# Substitutions in a minibinder against acyl carrier protein

The target was acyl carrier protein from the Burkholderia cepacia complex.

Target sequence: MDTIKKIINEISETEIDFELTDEIKLADDLHFDSLKYIDLLVFLESETGISISEEEMTQIKTIGDLRNLLQAKA

Starting binder sequence: SVEEYLSGLSPEFRRLMYRVLRVEAELQGLSTVEEAFADLARRPEDVRPKLLRLARRAGLDEREVEKVVRALKAYYRANN

Predicted structure:
């Protein structure tokens, strides 16, 4: 299972049964609200040990943006 | 004021709530933290389970979640 998909399934508390292409938008397509965004931030910080600002997090609009952030912070 | 509604929370939980409010304002195109708080106050029962999960993930005291939910409900009643 794709690492991104595992993260999204964890935050969504569901198993997404479609491919998460980089164009998929967190807010518009996956219906993330502020609580899910902060939950994602906290999860990423705990799993990676890196600090992600709220400004950086709100700039993540798509799955591709999330993938790029994780690659840049690795 | 939002500060008064959140005054019963630990410093750590207050910081978490301000993070949530700042993101909510950004996502909804709102200008202030108070507008974001008012937005959350429209759906306190939706907020409760999500905030419980978030508090648990953040290692914070889950008992404070009900303080937040009560604050949201009190805010809604006072302003509607």
């Amino acid at each position: 299972m794709d690492t991104i998909k595992k993260i999204i399934n964890e935050i969504s508390e569901t198993e997404i049964d479609f491919e998460l292409t980089d164009e998929i938008k967190l807010a518009d397509d996956l219906h993330f609200d502020s609580l899910k965004y902060i939950d994602l931030l906290v999860f990423l910080e705990s799993e990676t040990g890196i600090s992600i600002s709220e400004e950086e997090m709100t700039q993540i609009k798509t799955i591709g943006d999330l993938r790029n952030l994780l690659q840049a912070k690795a | 004021s939002v500060e008064e509604y959140l005054s019963g929370l630990s410093p750590e939980f207050r910081r978490l709530m301000y993070r949530v409010l700042r993101v909510e304002a950004e996502l909804q195109g709102l200008s202030t933290v108070e507008e974001a708080f008012a937005d959350l106050a429209r759906r306190p029962e939706d907020v409760r389970p999500k905030l419980l999960r978030l508090a648990r993930r953040a290692g914070l005291d889950e008992r404070e979640v009900e303080k937040v939910v009560r604050a949201l409900k009190a805010y809604y009643r006072a302003n509607n």

Every structure and binding outcome here came from computation, not measurement.

## 1. R22I

By the model's reckoning, R22I made a stronger binder than the starting design. On binder helix 2, R22 had formed a salt bridge with target E54. Isoleucine instead packed against target E54 and M57, suggesting that a nonpolar side chain suited the spot beside the methionine. Binder R19 also reached target M57 and the I52 backbone, while giving up its own bridge to E54. This became the working design.

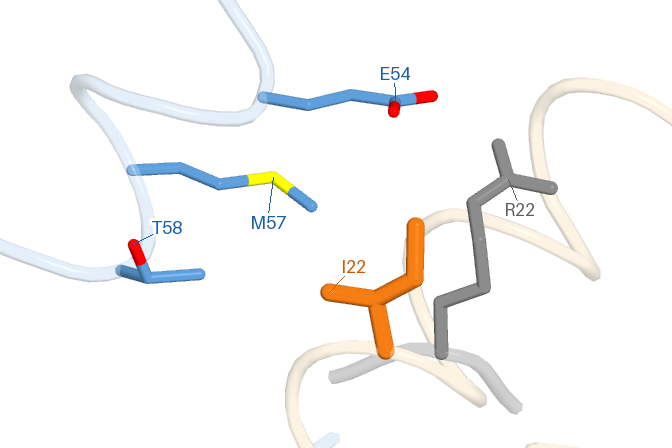
R22I beside target E54, M57 and T58, with the old side chain gray, the new one orange and target residues blue. Here and below, any dashes link polar atoms that lie close in one sampled model; the discussion ignores those that don't recur across predictions.

## 2. R19W + R57K

With R19W + R57K introduced, binding was predicted to weaken sharply. Binder R19 had paired with target E45, and R57, on helix 4, with target E10 and D39. The variant could not be placed reliably, so its contacts were unknown and neither substitution could be singled out. Both were dropped.

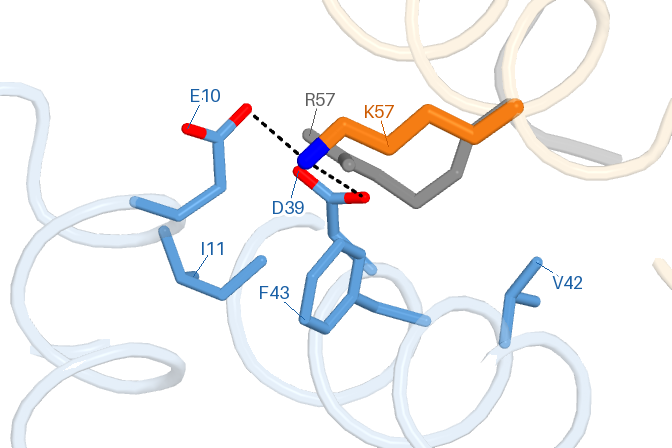
R57K with target E10, I11, D39, V42 and F43.

## 3. Y18R + L54I

The predicted affinity conferred by Y18R + L54I exceeded that of the working design. On helix 2, Y18 had made no lasting contact, whereas arginine formed a salt bridge with target E54, a carboxylate left unpaired after R22I. On helix 4, isoleucine kept leucine's packing against target I38 and D39 but traded V42 for L35. Either charge pairing or a snugger hydrophobic fit could have helped, and both substitutions were carried forward.

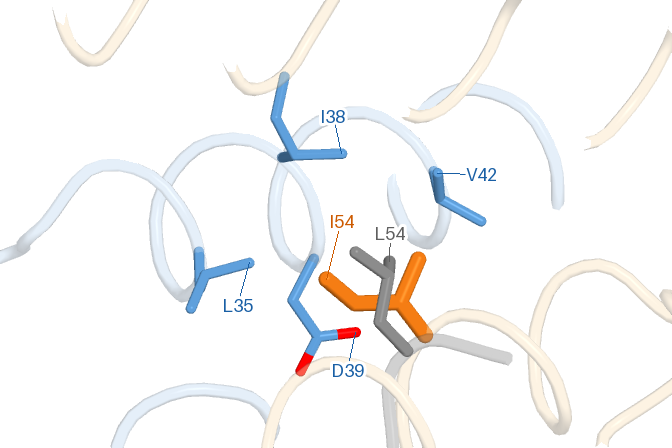
L54I among target L35, I38, D39 and V42.

## 4. K50N + L51A

In modelled binding, K50N + L51A underperformed the working design and was discarded. On helix 4, asparagine still lay against target L35 but lacked lysine's salt bridge to target D33. Alanine removed only a glancing contact with L35. The lost charge seemed the likelier cause, although this pair did not isolate it.

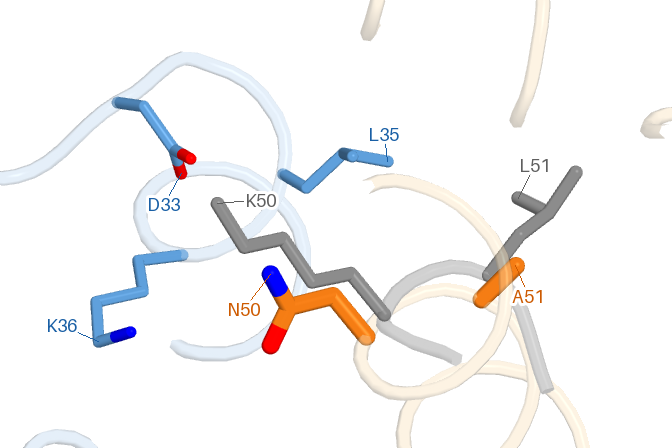
K50N + L51A near target D33, L35 and K36.

## 5. R43P + I54V

R43P + I54V appeared to leave predicted affinity far lower, with no trustworthy binding arrangement. Binder R43 sat in a loop without a regular partner, while I54 had rested against target L35, I38 and D39. Proline might have distorted the loop, or the shorter valine might have left a gap. Neither was kept.

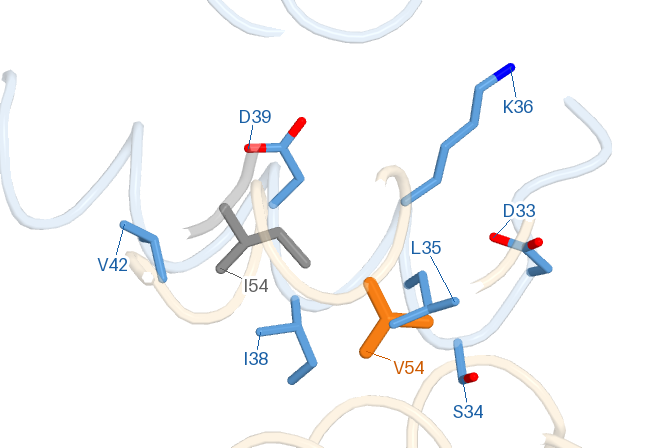
I54V laid onto the earlier design's pose, near target L35, I38 and D39.

## 6. Q28R

Given Q28R, the model expected essentially unaltered binding. Neither side chain at this helix 2 position engaged the target consistently, so the added positive charge apparently found no acidic partner. The working design kept Q28.

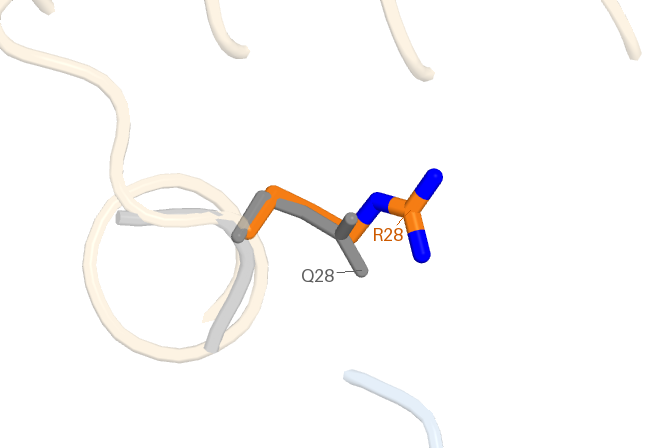
Q28R, with no target residue close enough to draw.

## 7. V20A + K50Y

The model judged V20A + K50Y a much weaker binder than the working design. On helix 2, V20 had nestled against target L35 and I38, but alanine only grazed S34 and I38. Tyrosine met target L35 and K36 without replacing the bridge to D33, and binder I54 lost touch with L35. Thinner packing and a missing charge pair plausibly added up, and the variant was set aside.

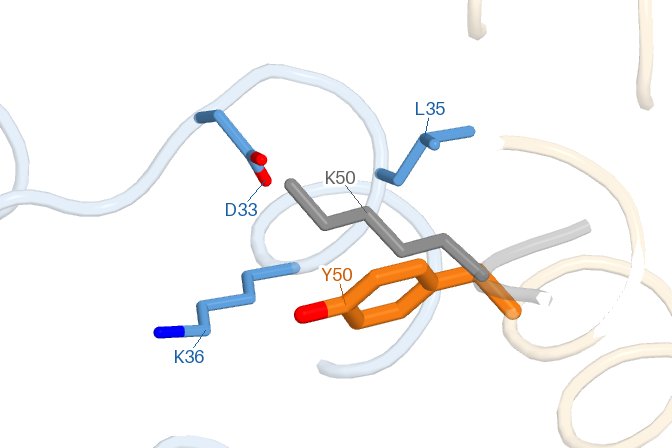
K50Y beside target D33, L35 and K36.

## 8. R18K + E24L + R57E

Introducing R18K + E24L + R57E was predicted to weaken binding greatly. Lysine failed to hold target E54 despite retaining the charge, and leucine on helix 2 could not reproduce E24's hydrogen bond to target S34. Reversing the charge at binder position 57 removed the bridges to target E10 and D39 and put a carboxylate near target E45, where repulsion was likely. The binder also shifted on the target, further blurring the individual effects. None was retained.

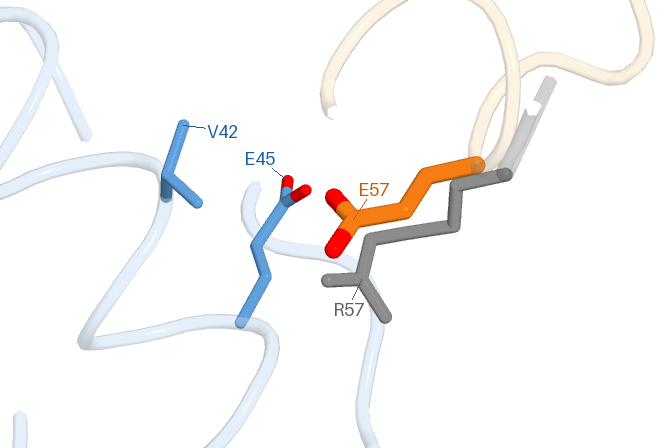
R57E near target V42 and E45, with the old binder laid onto the new pose.

## 9. R18N + R19Y

The computed affinity of R18N + R19Y trailed far behind that of the working design. Asparagine lost the bridge to target E54. Tyrosine lay against target E54 and M57 but gave up R19's bridge to target E45 and its hydrogen bond to the I52 backbone. This acidic patch seemed to prefer long, positive hydrogen bond donors, and both arginines stayed.

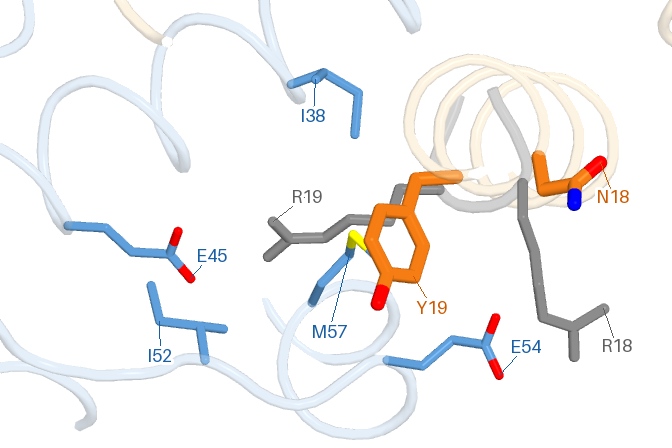
R18N + R19Y with target E45, I52, E54 and M57.

## 10. E24K

The E24K variant fell short of the working design in predicted binding. Lysine still touched target S34 but made no hydrogen bond to it. Glutamate can accept a hydrogen bond from a serine hydroxyl and lysine cannot, which probably explained the decline. E24 was retained.

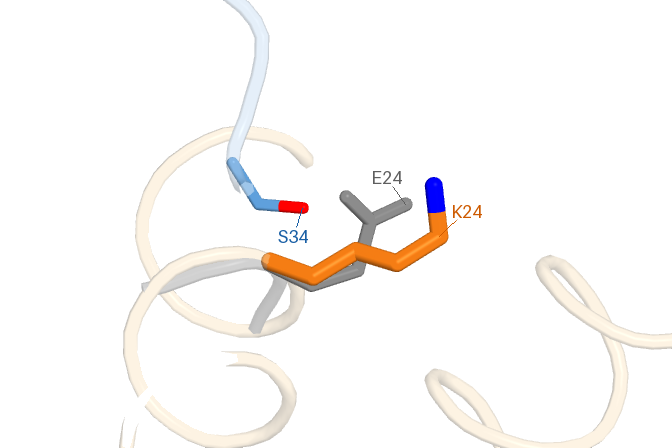
E24K next to target S34.

## 11. E4D

E4D seemed to leave computed affinity about where it was. This helix 1 position lay away from the interface, and shortening the acidic side chain changed no contacts. It was not adopted.

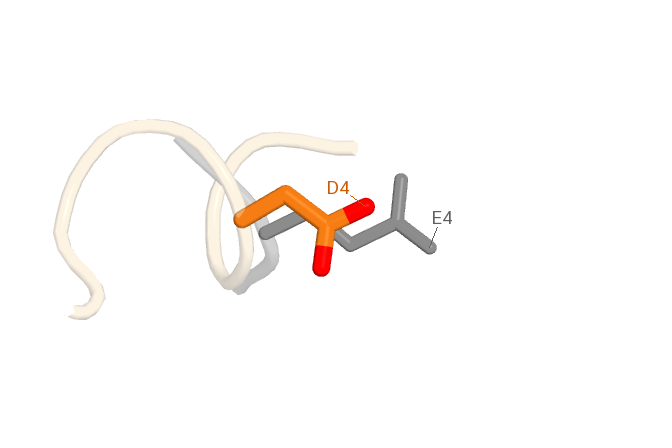
E4D, with no target residue near enough to show.

## 12. R18Y + I54Y

For R18Y + I54Y, the model expected greatly diminished binding and could not settle on a complex. Restoring Y18 removed the arginine that had paired with target E54, while Y54 may have been too bulky for the space beside target L35, I38 and D39. No new contacts were available to check that idea, and the working design stood.

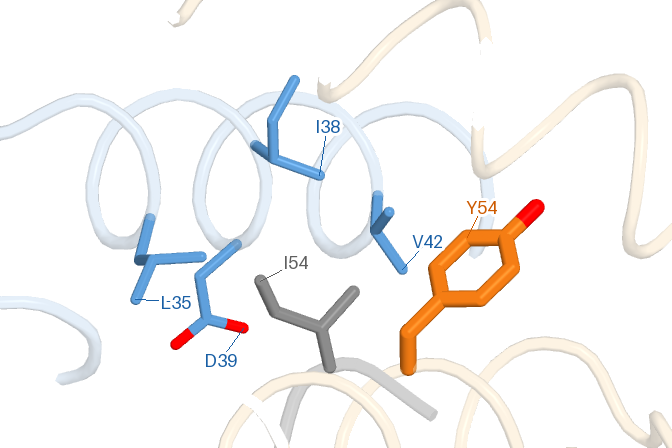
I54Y with target L35, I38, D39 and V42.

## 13. E12R

By the model's estimate, E12R bound about as well as the working design, and it was not kept. Neither residue at this helix 2 position had a stable target partner. Binder R19 lost its bridge to target E45 at no evident cost, suggesting that this pairing was dispensable.

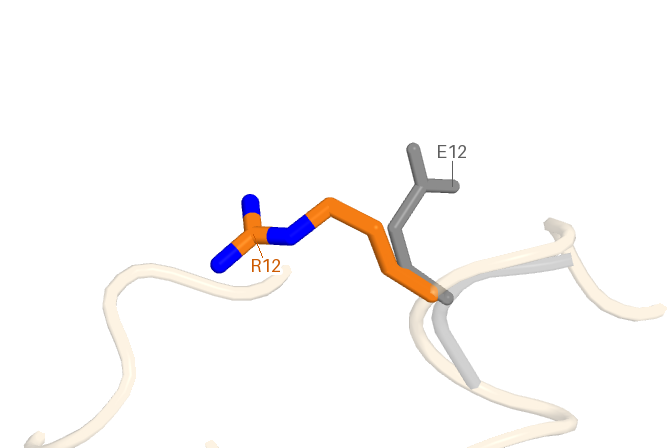
E12R, with no target residue within drawing range.

## 14. D46E

With D46E in the binder, binding was predicted to stay about the same. On helix 4, D46 had sat near the similarly charged target D33, whereas glutamate made no persistent contact. Any repulsion relieved was apparently minor, and D46 remained.

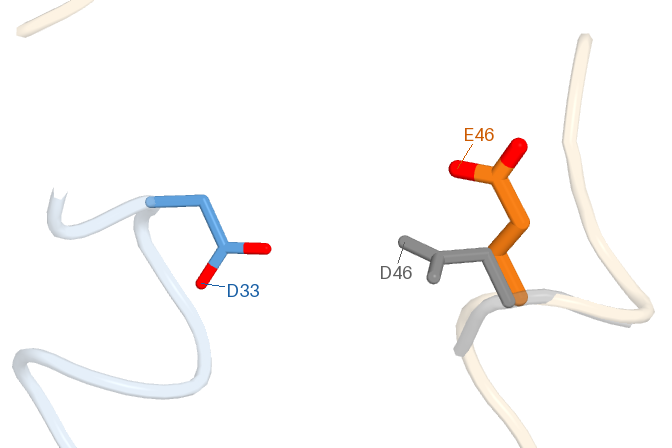
D46E and target D33.

## 15. E24G + K50M

The modelled affinity of E24G + K50M lagged behind that of the working design. Glycine only brushed target S34 and lost the hydrogen bond. Methionine preserved lysine's packing against target L35 but could not pair with D33. Either polar loss could have mattered, and both substitutions were dropped.

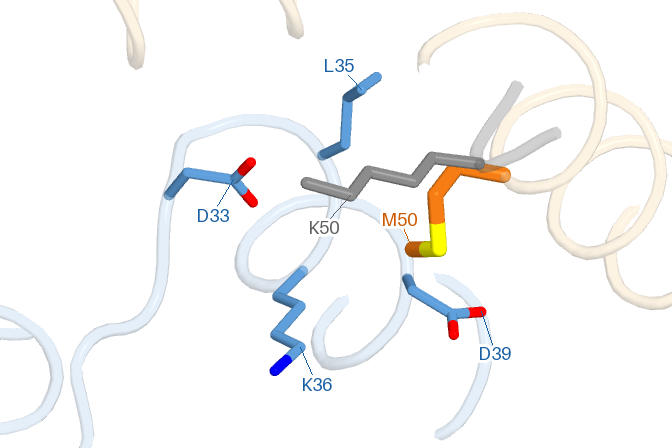
K50M near target D33, L35, K36 and D39.

## 16. K50F

K50F underperformed the working design in computed binding and was rejected. The ring leaned on target L35 and K36, but the bridge to D33 disappeared, and binder R53 stopped packing against target E13. As a lone substitution, this gave the clearest sign that hydrophobic contact here did not make up for lysine's charge.

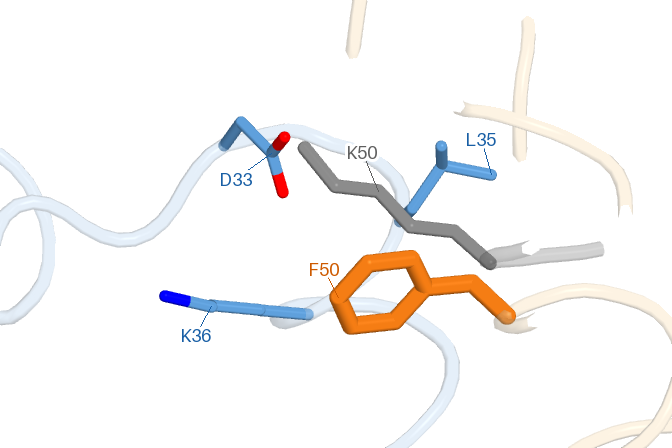
K50F beside target D33, L35 and K36.

## 17. E24Q + R57Y

It appeared that E24Q + R57Y left predicted affinity much lower. Glutamine preserved the hydrogen bond to target S34. Tyrosine kept only target F43, losing the V42 contact and the bridges to E10 and D39. That pointed toward R57Y, though a cost from neutralizing binder E24 could not be excluded. Neither went forward.

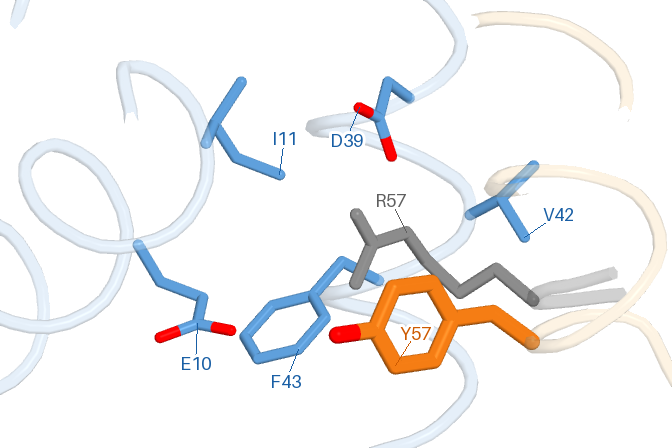
R57Y with target E10, D39, V42 and F43.

## 18. I22R + K50W

Given I22R + K50W, the model anticipated severely reduced binding. Binder R22 regained its bridge to target E54 but left M57, while binder R18 lost E54, as though the arginines competed for one carboxylate. Tryptophan spread over target L35, K36 and D39 without pairing with D33. The working design kept I22 and K50.

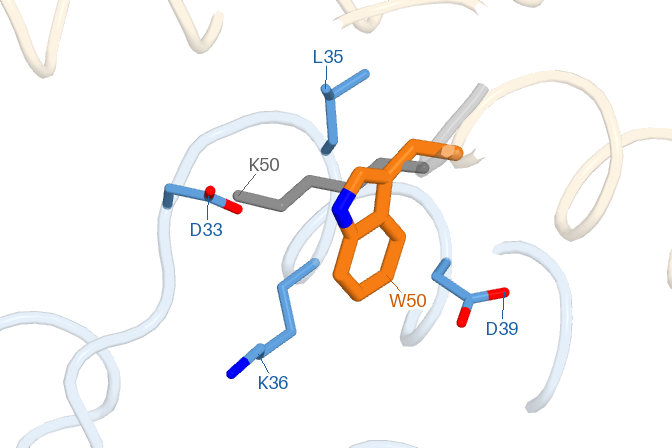
K50W among target D33, L35, K36 and D39.

## 19. E3A + E26Q + E64D

The model rated E3A + E26Q + E64D a stronger binder than the working design. On helix 2, glutamine exchanged E26's salt bridge with target K61 for packing against target T58 and a hydrogen bond to its backbone. Unlike a carboxylate, an amide can donate such a bond. Binder positions 3 and 64, on helices 1 and 5, had no regular target contact before or after, so E26Q was the likeliest contributor, though it was never tested alone. All three were kept.

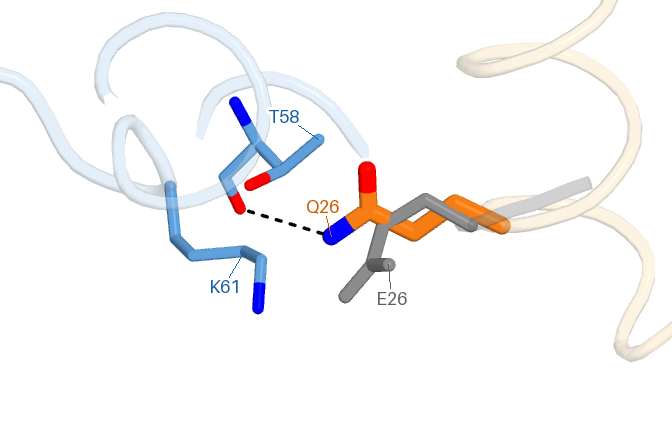
E26Q with target T58 and K61.

## The final design and what this target wants

The best design carried E3A + Y18R + R22I + E26Q + L54I + E64D. It was predicted to bind far better than the start, with a confidently modelled interface.

Final binder sequence: SVAEYLSGLSPEFRRLMRRVLIVEAQLQGLSTVEEAFADLARRPEDVRPKLLRIARRAGLDERDVEKVVRALKAYYRANN

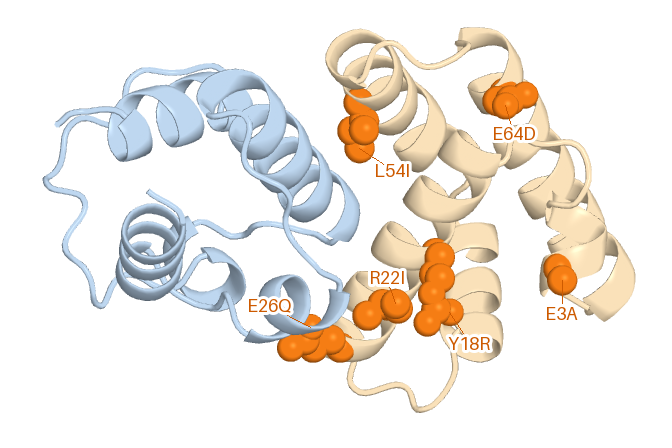
The final complex, with the target pale blue, the binder pale orange and side chains that differ from the start as orange spheres.

The predictions favored a compact hydrophobic center on binder helices 2 and 4. Binder V20 and I54 covered target L35 and I38, with binder V47 also on L35, while binder I22 and V23 met target M57. Medium-sized aliphatic side chains seemed to fit best. Variants that shrank position 20 or put valine or tyrosine at 54 fared badly, though always alongside another substitution.

Around that center, the model preferred positive side chains within reach of the target's acids: binder R18 with target E54, K50 with target D33, and R57 with target E10 and D39. Binder R53 bridged target E13 and D39 but was never varied. Hydrogen bonds completed the interface, with an acceptor at binder position 24 for target S34, and binder R19 and Q26 reaching the target backbone at I52 and T58.

The predictions argued against trading these charged and polar contacts for aromatic bulk, placing a negative charge at binder position 57, or crowding a second arginine onto target E54. Extra positive charge without a partner brought no predicted gain.